The surface this nanobody covers on S-adenosylmethionine decarboxylase proenzyme, from Bacillota, spans two helices, a loop and a strand edge. It mixes glutamates and lysines with nonpolar side chains.

Target: MRALGRHVLAEVYGCSFEILNDIKKVEEIMVKAALEAGAEIREVCFHKFSPQGVSGVVVISESHLAIHTWPELGYAAVDVFTCGERVNPWDACRYLTEKFKAADVHATEIERGVIEPPQAAAVNL

Starting nanobody: QVQLQESGGGLVQAGGSLRLSCAASGTSIKFADMGWYRQAPGKQREWVAGITYTGDTEYADFVKGRFTISRDNAKNTVFLQMNSLKPEDTAVYYCNRLPLPYSGRRDPWGKGTQVTVSS

Predicted starting complex, target first:
Amino acid sequence: MRALGRHVLAEVYGCSFEILNDIKKVEEIMVKAALEAGAEIREVCFHKFSPQGVSGVVVISESHLAIHTWPELGYAAVDVFTCGERVNPWDACRYLTEKFKAADVHATEIERGVIEPPQAAAVNL
Amino acid sequence: QVQLQESGGGLVQAGGSLRLSCAASGTSIKFADMGWYRQAPGKQREWVAGITYTGDTEYADFVKGRFTISRDNAKNTVFLQMNSLKPEDTAVYYCNRLPLPYSGRRDPWGKGTQVTVSS
Repeated sequence: MRALGRHVLAEVYGCSFEILNDIKKVEEIMVKAALEAGAEIREVCFHKFSPQGVSGVVVISESHLAIHTWPELGYAAVDVFTCGERVNPWDACRYLTEKFKAADVHATEIERGVIEPPQAAAVNL
Repeated sequence: QVQLQESGGGLVQAGGSLRLSCAASGTSIKFADMGWYRQAPGKQREWVAGITYTGDTEYADFVKGRFTISRDNAKNTVFLQMNSLKPEDTAVYYCNRLPLPYSGRRDPWGKGTQVTVSS
């Protein structure tokens, strides 16, 4: 049995303060990223912090996307977690990093829900 | 299966009004940007109006404050209120999601609804 889910953790650097501090733009980018990956969105929840920063979640049928921004650092931490085979988390990651106009991106995929028996890919992905 | 059903068209005199409806089934429009389009005989289908999933609206110049797009997510429906209709507005009207920027994904087109504006 292969893993239940794929979880892309992305470090997004060199974004503008304006984009990362705009709750409306951040939500739109994350929603569109989920849609581009072929996901069905269930709910969204986004919060703007004082004096700056946005945190949010896009709940999809097979898991979620999440983000927290540090506009003062030009940095965002992004999670793209998908279950099943229909949705490719890297499609979402590619869209959002481009729309945030990131100067650099470091992303890693890990497998979640390795159950009976562990697959070789789950060890180091 | 995804279906879009347009309705509310008809024959109306110049200066009159019509309200078009677009009911979606097999998909939710709650998080979709939606639009209205029209196609007159012998012409290409052209965008008329759009509404983002958050409710922001945009209009083609040729409708200049005469048309209003709206949505009711509970009914999974998009509307186009058309006022001050002109003979040039005669066309088959269609709704669809706006295409996604990278994939170009949208729904299958419906049959549309005919709007005919007489002098």

Residues are numbered sequentially along each chain, not by an antibody scheme, and every swap is in the binder. All structures and binding effects here come from computation rather than measurement.

## Round 1: Position 53

Tyr53→Asp replaces a CDR2 ring that hydrogen-bonds to target Glu27 and rests against target Val31. The modeling suggests that this greatly loosens binding relative to the starting design. No reliable pose emerges. Aspartate probably fails twice over, giving up nonpolar contact and bringing negative charge to an acidic helix.

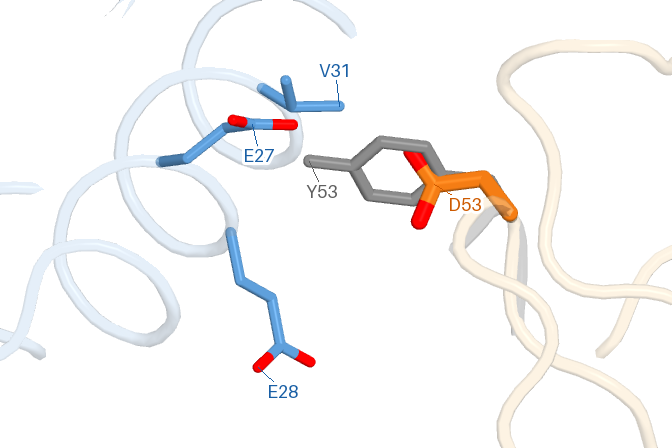
Tyr53→Asp overlaid on the earlier pose near target Glu27, Glu28 and Val31, with the old side chain gray, the new one orange and target residues blue. Dashes in these pictures mark polar contacts in a single prediction; the text counts only contacts that most of the models share.

## Round 2: Positions 100, 102 and 105

Leu100→Ile, Tyr102→Phe and Arg105→Lys all alter CDR3. The leucine lies against target Leu35 and Glu36, the tyrosine touches Glu36 and Tyr95 and hydrogen-bonds to Glu98, and the arginine bonds to the Leu35 backbone. The predicted verdict is an impaired binder.

Ile100 keeps the same neighbors, but Phe102 has no hydroxyl for target Glu98, and Lys105 only grazes the target. Binder Ser103 also loses its side-chain bond to target Glu36. The missing hydrogen bonds may explain the result, though no swap is isolated.

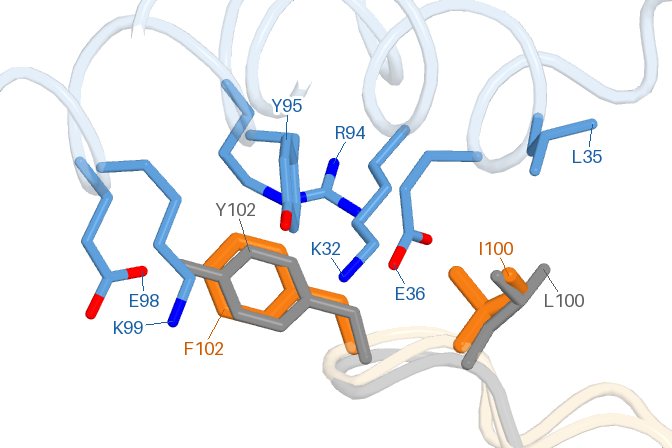
Tyr102→Phe and Leu100→Ile beside target Leu35, Glu36, Tyr95 and Glu98.

## Round 3: Position 33

Asp33→Asn neutralizes the CDR1 residue that forms a salt bridge with target Lys32. Predicted affinity falls far below that of the current lead, still the starting design. The variant finds no dependable placement. Since asparagine is nearly the same size, the lost charge is the likely cause.

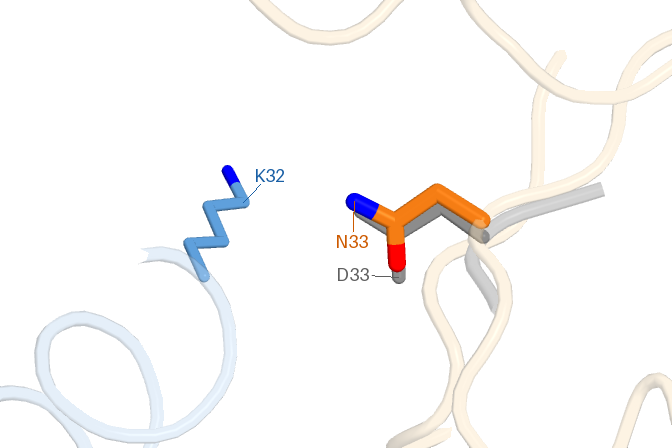
Asp33→Asn next to target Lys32.

## Round 4: Positions 54, 100 and 101

Thr54→Trp, Leu100→Asn and Pro101→Phe come together. The threonine skims target Lys24, the leucine covers Leu35 and Glu36, and the proline leans on Tyr95. Put simply, this binder is expected to stick far less tightly. Its pose is uncertain, so explanations are tentative: asparagine suits a nonpolar contact poorly, and either new ring could crowd the interface.

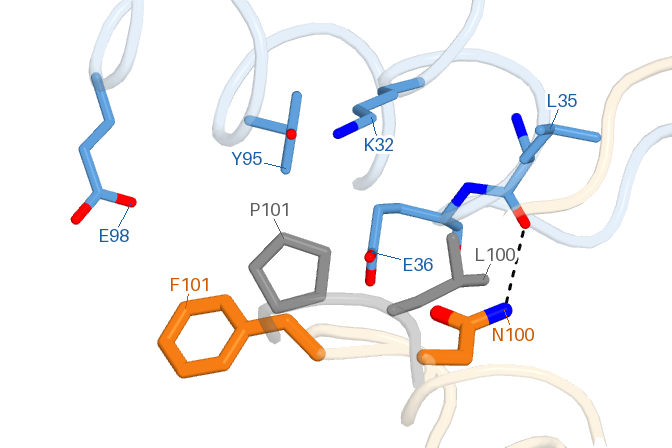
Leu100→Asn and Pro101→Phe near target Leu35, Glu36 and Tyr95.

## Round 5: Position 100

Leu100→Val shortens the side chain lying against target Leu35 and Glu36. The computed result is a loss. Valine still touches both, and binder Arg105 gains a bond to the Glu36 backbone, but binder Ser103 loses its side-chain bond to that glutamate. Like isoleucine, valine branches near the backbone, which may shift the loop.

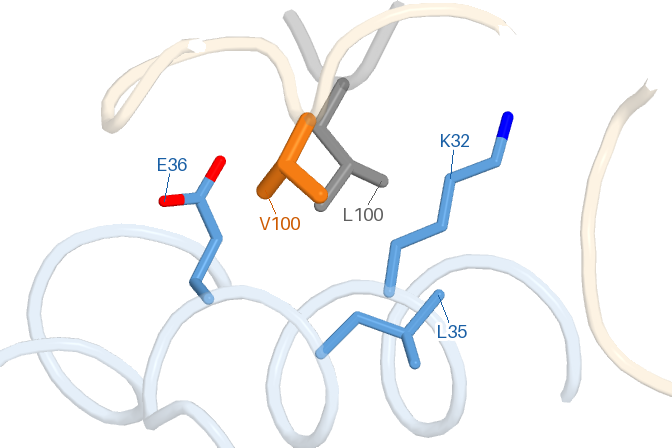
Leu100→Val beside target Leu35 and Glu36.

## Round 6: Position 106

Arg106→Gln removes a positive charge from a CDR3 position with no lasting target contact. In the prediction, it looks like an improvement, and it becomes the current lead. Glutamine makes no steady contact either, so the contacts do not explain the gain.

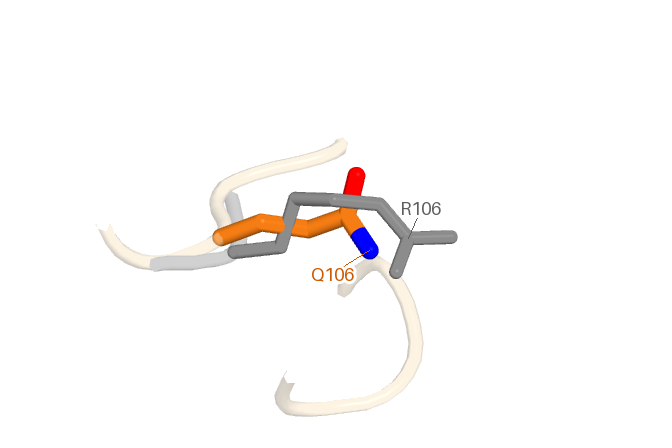
Arg106→Gln, with no target residue close enough to draw.

## Round 7: Positions 58 and 101

Glu58→Asp changes a CDR2 residue without a stable target partner, while Pro101→Glu replaces the ring against target Tyr95. The modeled complex suggests tighter binding than the current lead, and both swaps carry forward.

Glu101 forms a salt bridge with target Lys99 and a backbone hydrogen bond to target Glu36. Asp58 stays out of contact. The new polar contacts are the plausible source of the gain, although neither swap is tested alone.

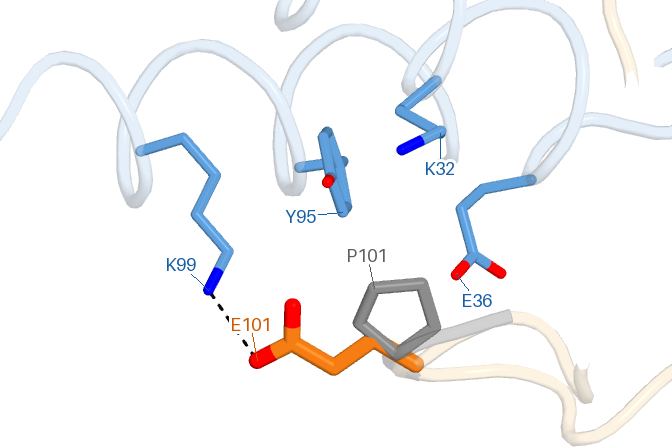
Pro101→Glu among target Lys32, Glu36, Tyr95 and Lys99.

## Round 8: Positions 28, 32 and 53

This round combines Ser28→Gly, Ala32→Ile and Tyr53→Trp. The serine and alanine make no steady target contact, while the tyrosine bonds to target Glu27 and touches Glu28 and Val31. The predicted verdict is an improved binder, and all three swaps join the current lead.

Ile32 reaches target Leu35, Trp53 lies across Glu27 and Val31 and hydrogen-bonds to Glu28, and Gly28 brushes Glu40. Binder Thr27 gains a bond to target Glu40, while binder Asp33 now sits near the like-charged Glu28. Fuller nonpolar coverage of the helix may help, but the credit cannot be divided.

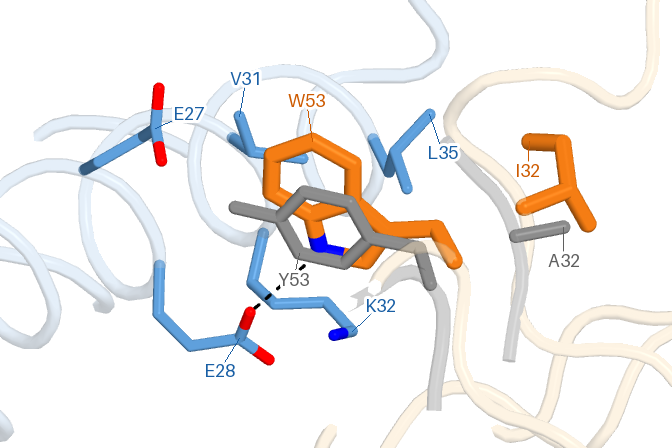
Tyr53→Trp and Ala32→Ile along target Glu27, Glu28, Val31 and Leu35.

## Round 9: Positions 27, 100 and 103

Thr27→Pro, Leu100→Tyr and Ser103→Tyr replace, respectively, a hydrogen-bond partner of target Glu40, the cover over Leu35 and Glu36, and a residue bonded to Glu36 through both backbone and side chain. Computed affinity drops sharply against the current lead. No convincing pose remains. Proline cannot donate a hydrogen bond and the tyrosines may be too bulky, so any of them could be responsible.

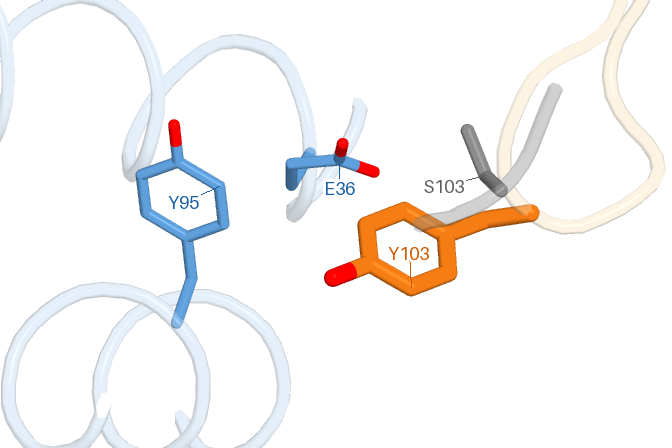
Ser103→Tyr overlaid on the earlier pose near target Glu36 and Tyr95.

## Round 10: Position 33

Asp33→Glu lengthens the acid that pairs with target Lys32 and sits near target Glu28. The swap is predicted to make the binder stick much less tightly. The salt bridge survives, but binder Ile32 leaves target Leu35 and binder Trp53 loses its bond to Glu28. The extra length seems to displace these neighbors, suggesting that reach matters as well as charge.

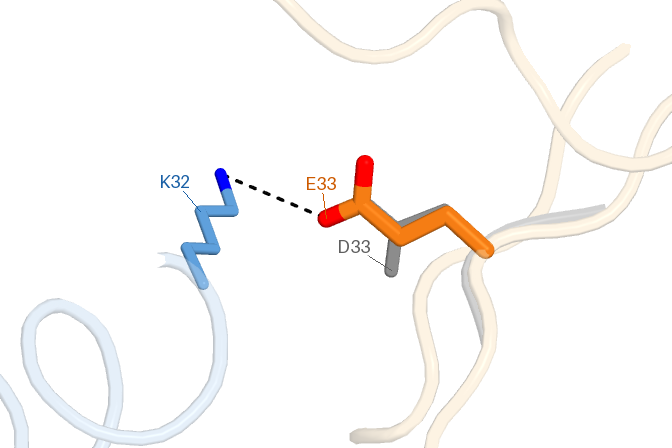
Asp33→Glu next to target Lys32.

## Round 11: Position 100

Leu100→Phe puts a ring where leucine meets target Leu35 and Glu36. The calculation returns a large loss. Phenylalanine touches the same residues, and binder Glu101 gains a bond to target Tyr95. However, binder Ile32 parts from Leu35, Tyr102 no longer nestles against Glu36, and Ser103 loses its backbone bond there. The ring probably pushes the surrounding residues out of place.

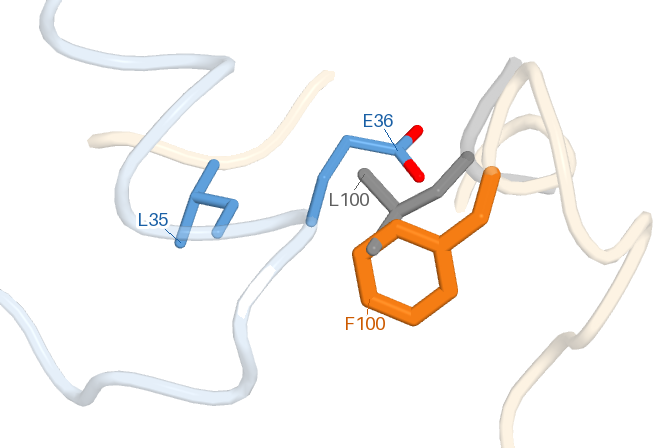
Leu100→Phe beside target Leu35 and Glu36.

## Round 12: Position 27

Thr27→Gln extends the CDR1 side chain that hydrogen-bonds to target Glu40. As modeled, it looks like a wash, and the current lead keeps threonine. Glutamine rests against Glu40 without the hydrogen bond, which suggests that this bond is replaceable.

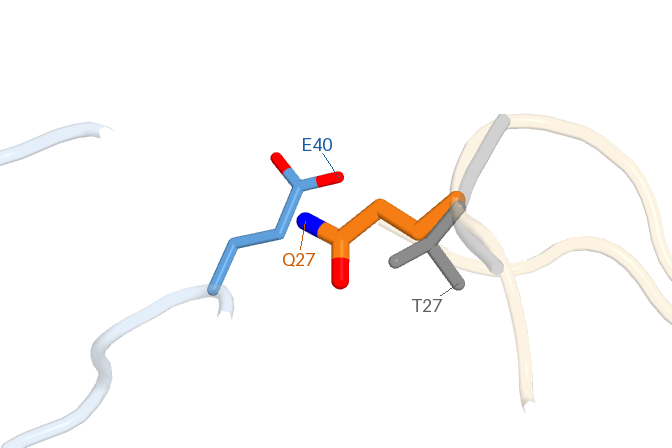
Thr27→Gln next to target Glu40.

## Round 13: Position 31

Phe31→Leu removes the CDR1 ring spanning target Ile41, Arg42, Glu43 and Val44. The model points to much looser binding than the current lead. Leucine reaches only Ile41. Binder Trp53 also loses contact with target Val31 and merely touches Glu28 instead of bonding to it. A broad, flat ring apparently covers the strand edge in a way leucine cannot.

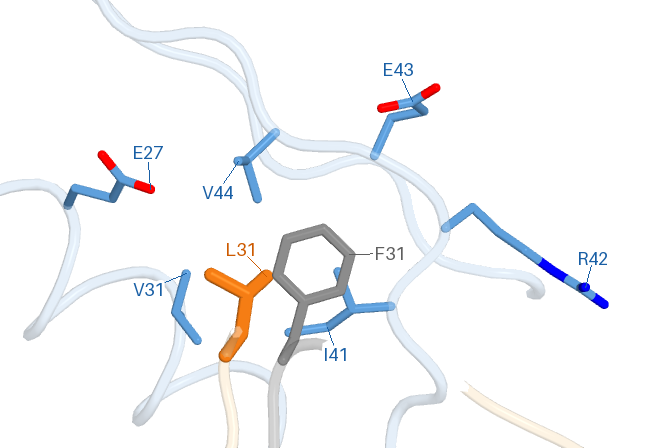
Phe31→Leu near target Val31 and the stretch from Ile41 to Val44.

## Round 14: Positions 31 and 103

Phe31→Ile changes that same ring over the target strand, and Ser103→His replaces the small residue bonded to target Glu36. The predicted verdict is a severely impaired binder. It has no trustworthy pose. Isoleucine may cover the strand poorly, as leucine does, and histidine may crowd Glu36, but their effects cannot be separated.

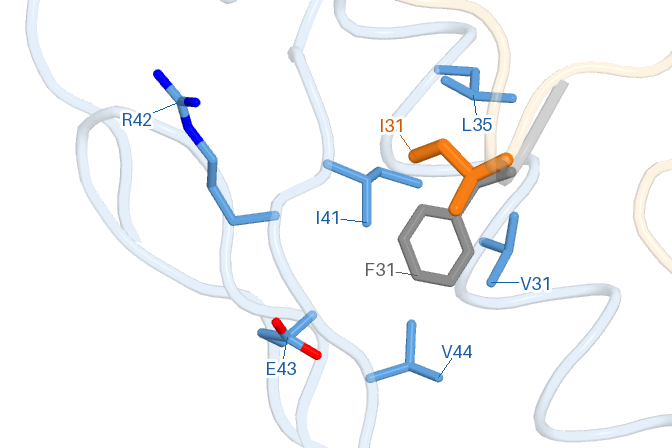
Phe31→Ile overlaid on the earlier pose near target Leu35 and Ile41 to Val44.

## Round 15: Positions 31 and 103

Phe31→Tyr adds a hydroxyl to the ring covering target Ile41 to Val44, while Ser103→Tyr enlarges the partner of target Glu36. Expected affinity is far lower than for the current lead.

Tyr31 keeps the strand contacts and adds a bond to the target Val44 backbone. Tyr103 keeps its backbone bond and touches target Glu36 and Gly38, but lacks serine's side-chain bond. Binder Ile32 loses target Leu35, and Trp53 loses its bond to Glu28. Either swap could be disturbing the fit.

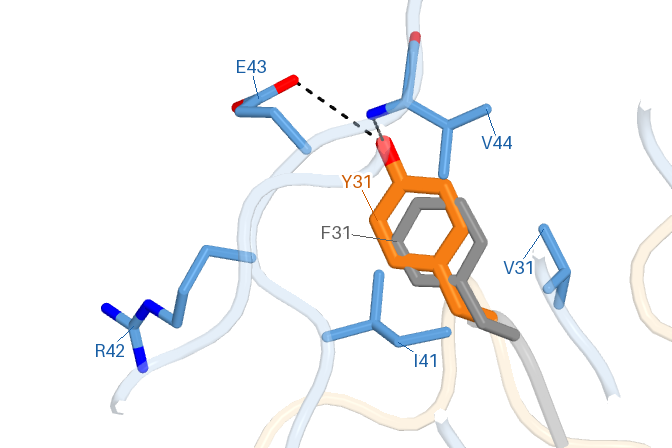
Phe31→Tyr near target Val31 and Ile41 to Val44.

## Round 16: Positions 101 and 105

Glu101→Met replaces the salt-bridge partner of target Lys99, and Arg105→Leu replaces a hydrogen-bond donor to the backbone of target Leu35 and Glu36. The pair is predicted to weaken the binder's grip greatly.

Met101 keeps the backbone bond to Glu36 and touches target Tyr95 and Lys99, while Leu105 makes no lasting contact. Binder Tyr102 no longer lies against target Glu98, and Ser103 loses its side-chain bond to Glu36. Nonpolar contact seems a poor substitute for this polar network.

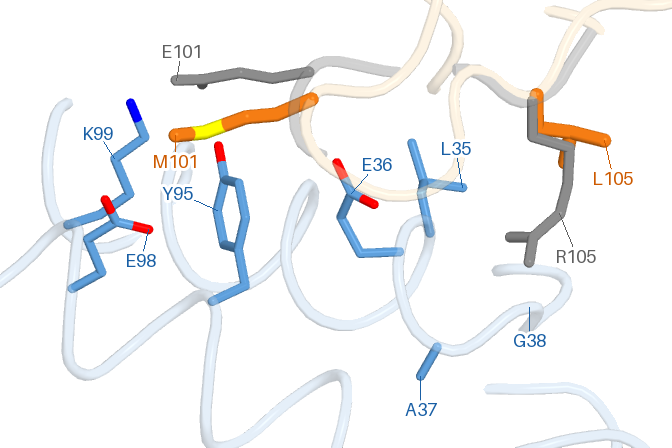
Glu101→Met and Arg105→Leu around target Leu35, Glu36, Tyr95 and Lys99.

## What this target wants

The best design is the lead from round 8, carrying Ser28→Gly, Ala32→Ile, Tyr53→Trp, Glu58→Asp, Pro101→Glu and Arg106→Gln. It is predicted to bind far better than the start, with a confidently modeled interface.

Final nanobody: QVQLQESGGGLVQAGGSLRLSCAASGTGIKFIDMGWYRQAPGKQREWVAGITWTGDTDYADFVKGRFTISRDNAKNTVFLQMNSLKPEDTAVYYCNRLPLEYSGRQDPWGKGTQVTVSS

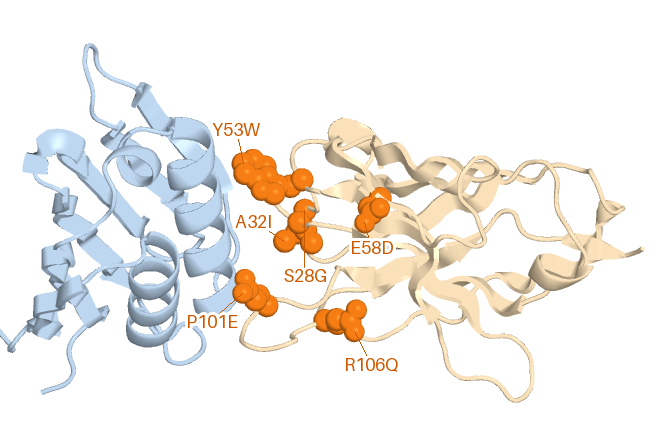
The whole final complex, with the target pale blue, the binder pale orange and side chains that differ from the start as orange spheres.

The predictions favor closely fitted nonpolar contacts: binder Phe31 over target Ile41 to Val44, and Leu100 against target Leu35 and Glu36. They also favor the short acid Asp33 opposite target Lys32 and an aromatic residue at binder position 53 over target Val31. Binder position 27 accepts threonine or glutamine.

Evidence from combined swaps supports binder Ile32 against target Leu35 and a polar CDR3 network: Glu101 to target Lys99, Tyr102 to Glu98, a small Ser103 to Glu36, and Arg105 to the nearby target backbone.

The predictions argue against aspartate at binder position 53, a neutral or longer residue at 33, an aliphatic side chain at 31, and beta-branched or aromatic residues at 100. Even a swap that keeps its own contacts can fare badly when its neighbors lose theirs.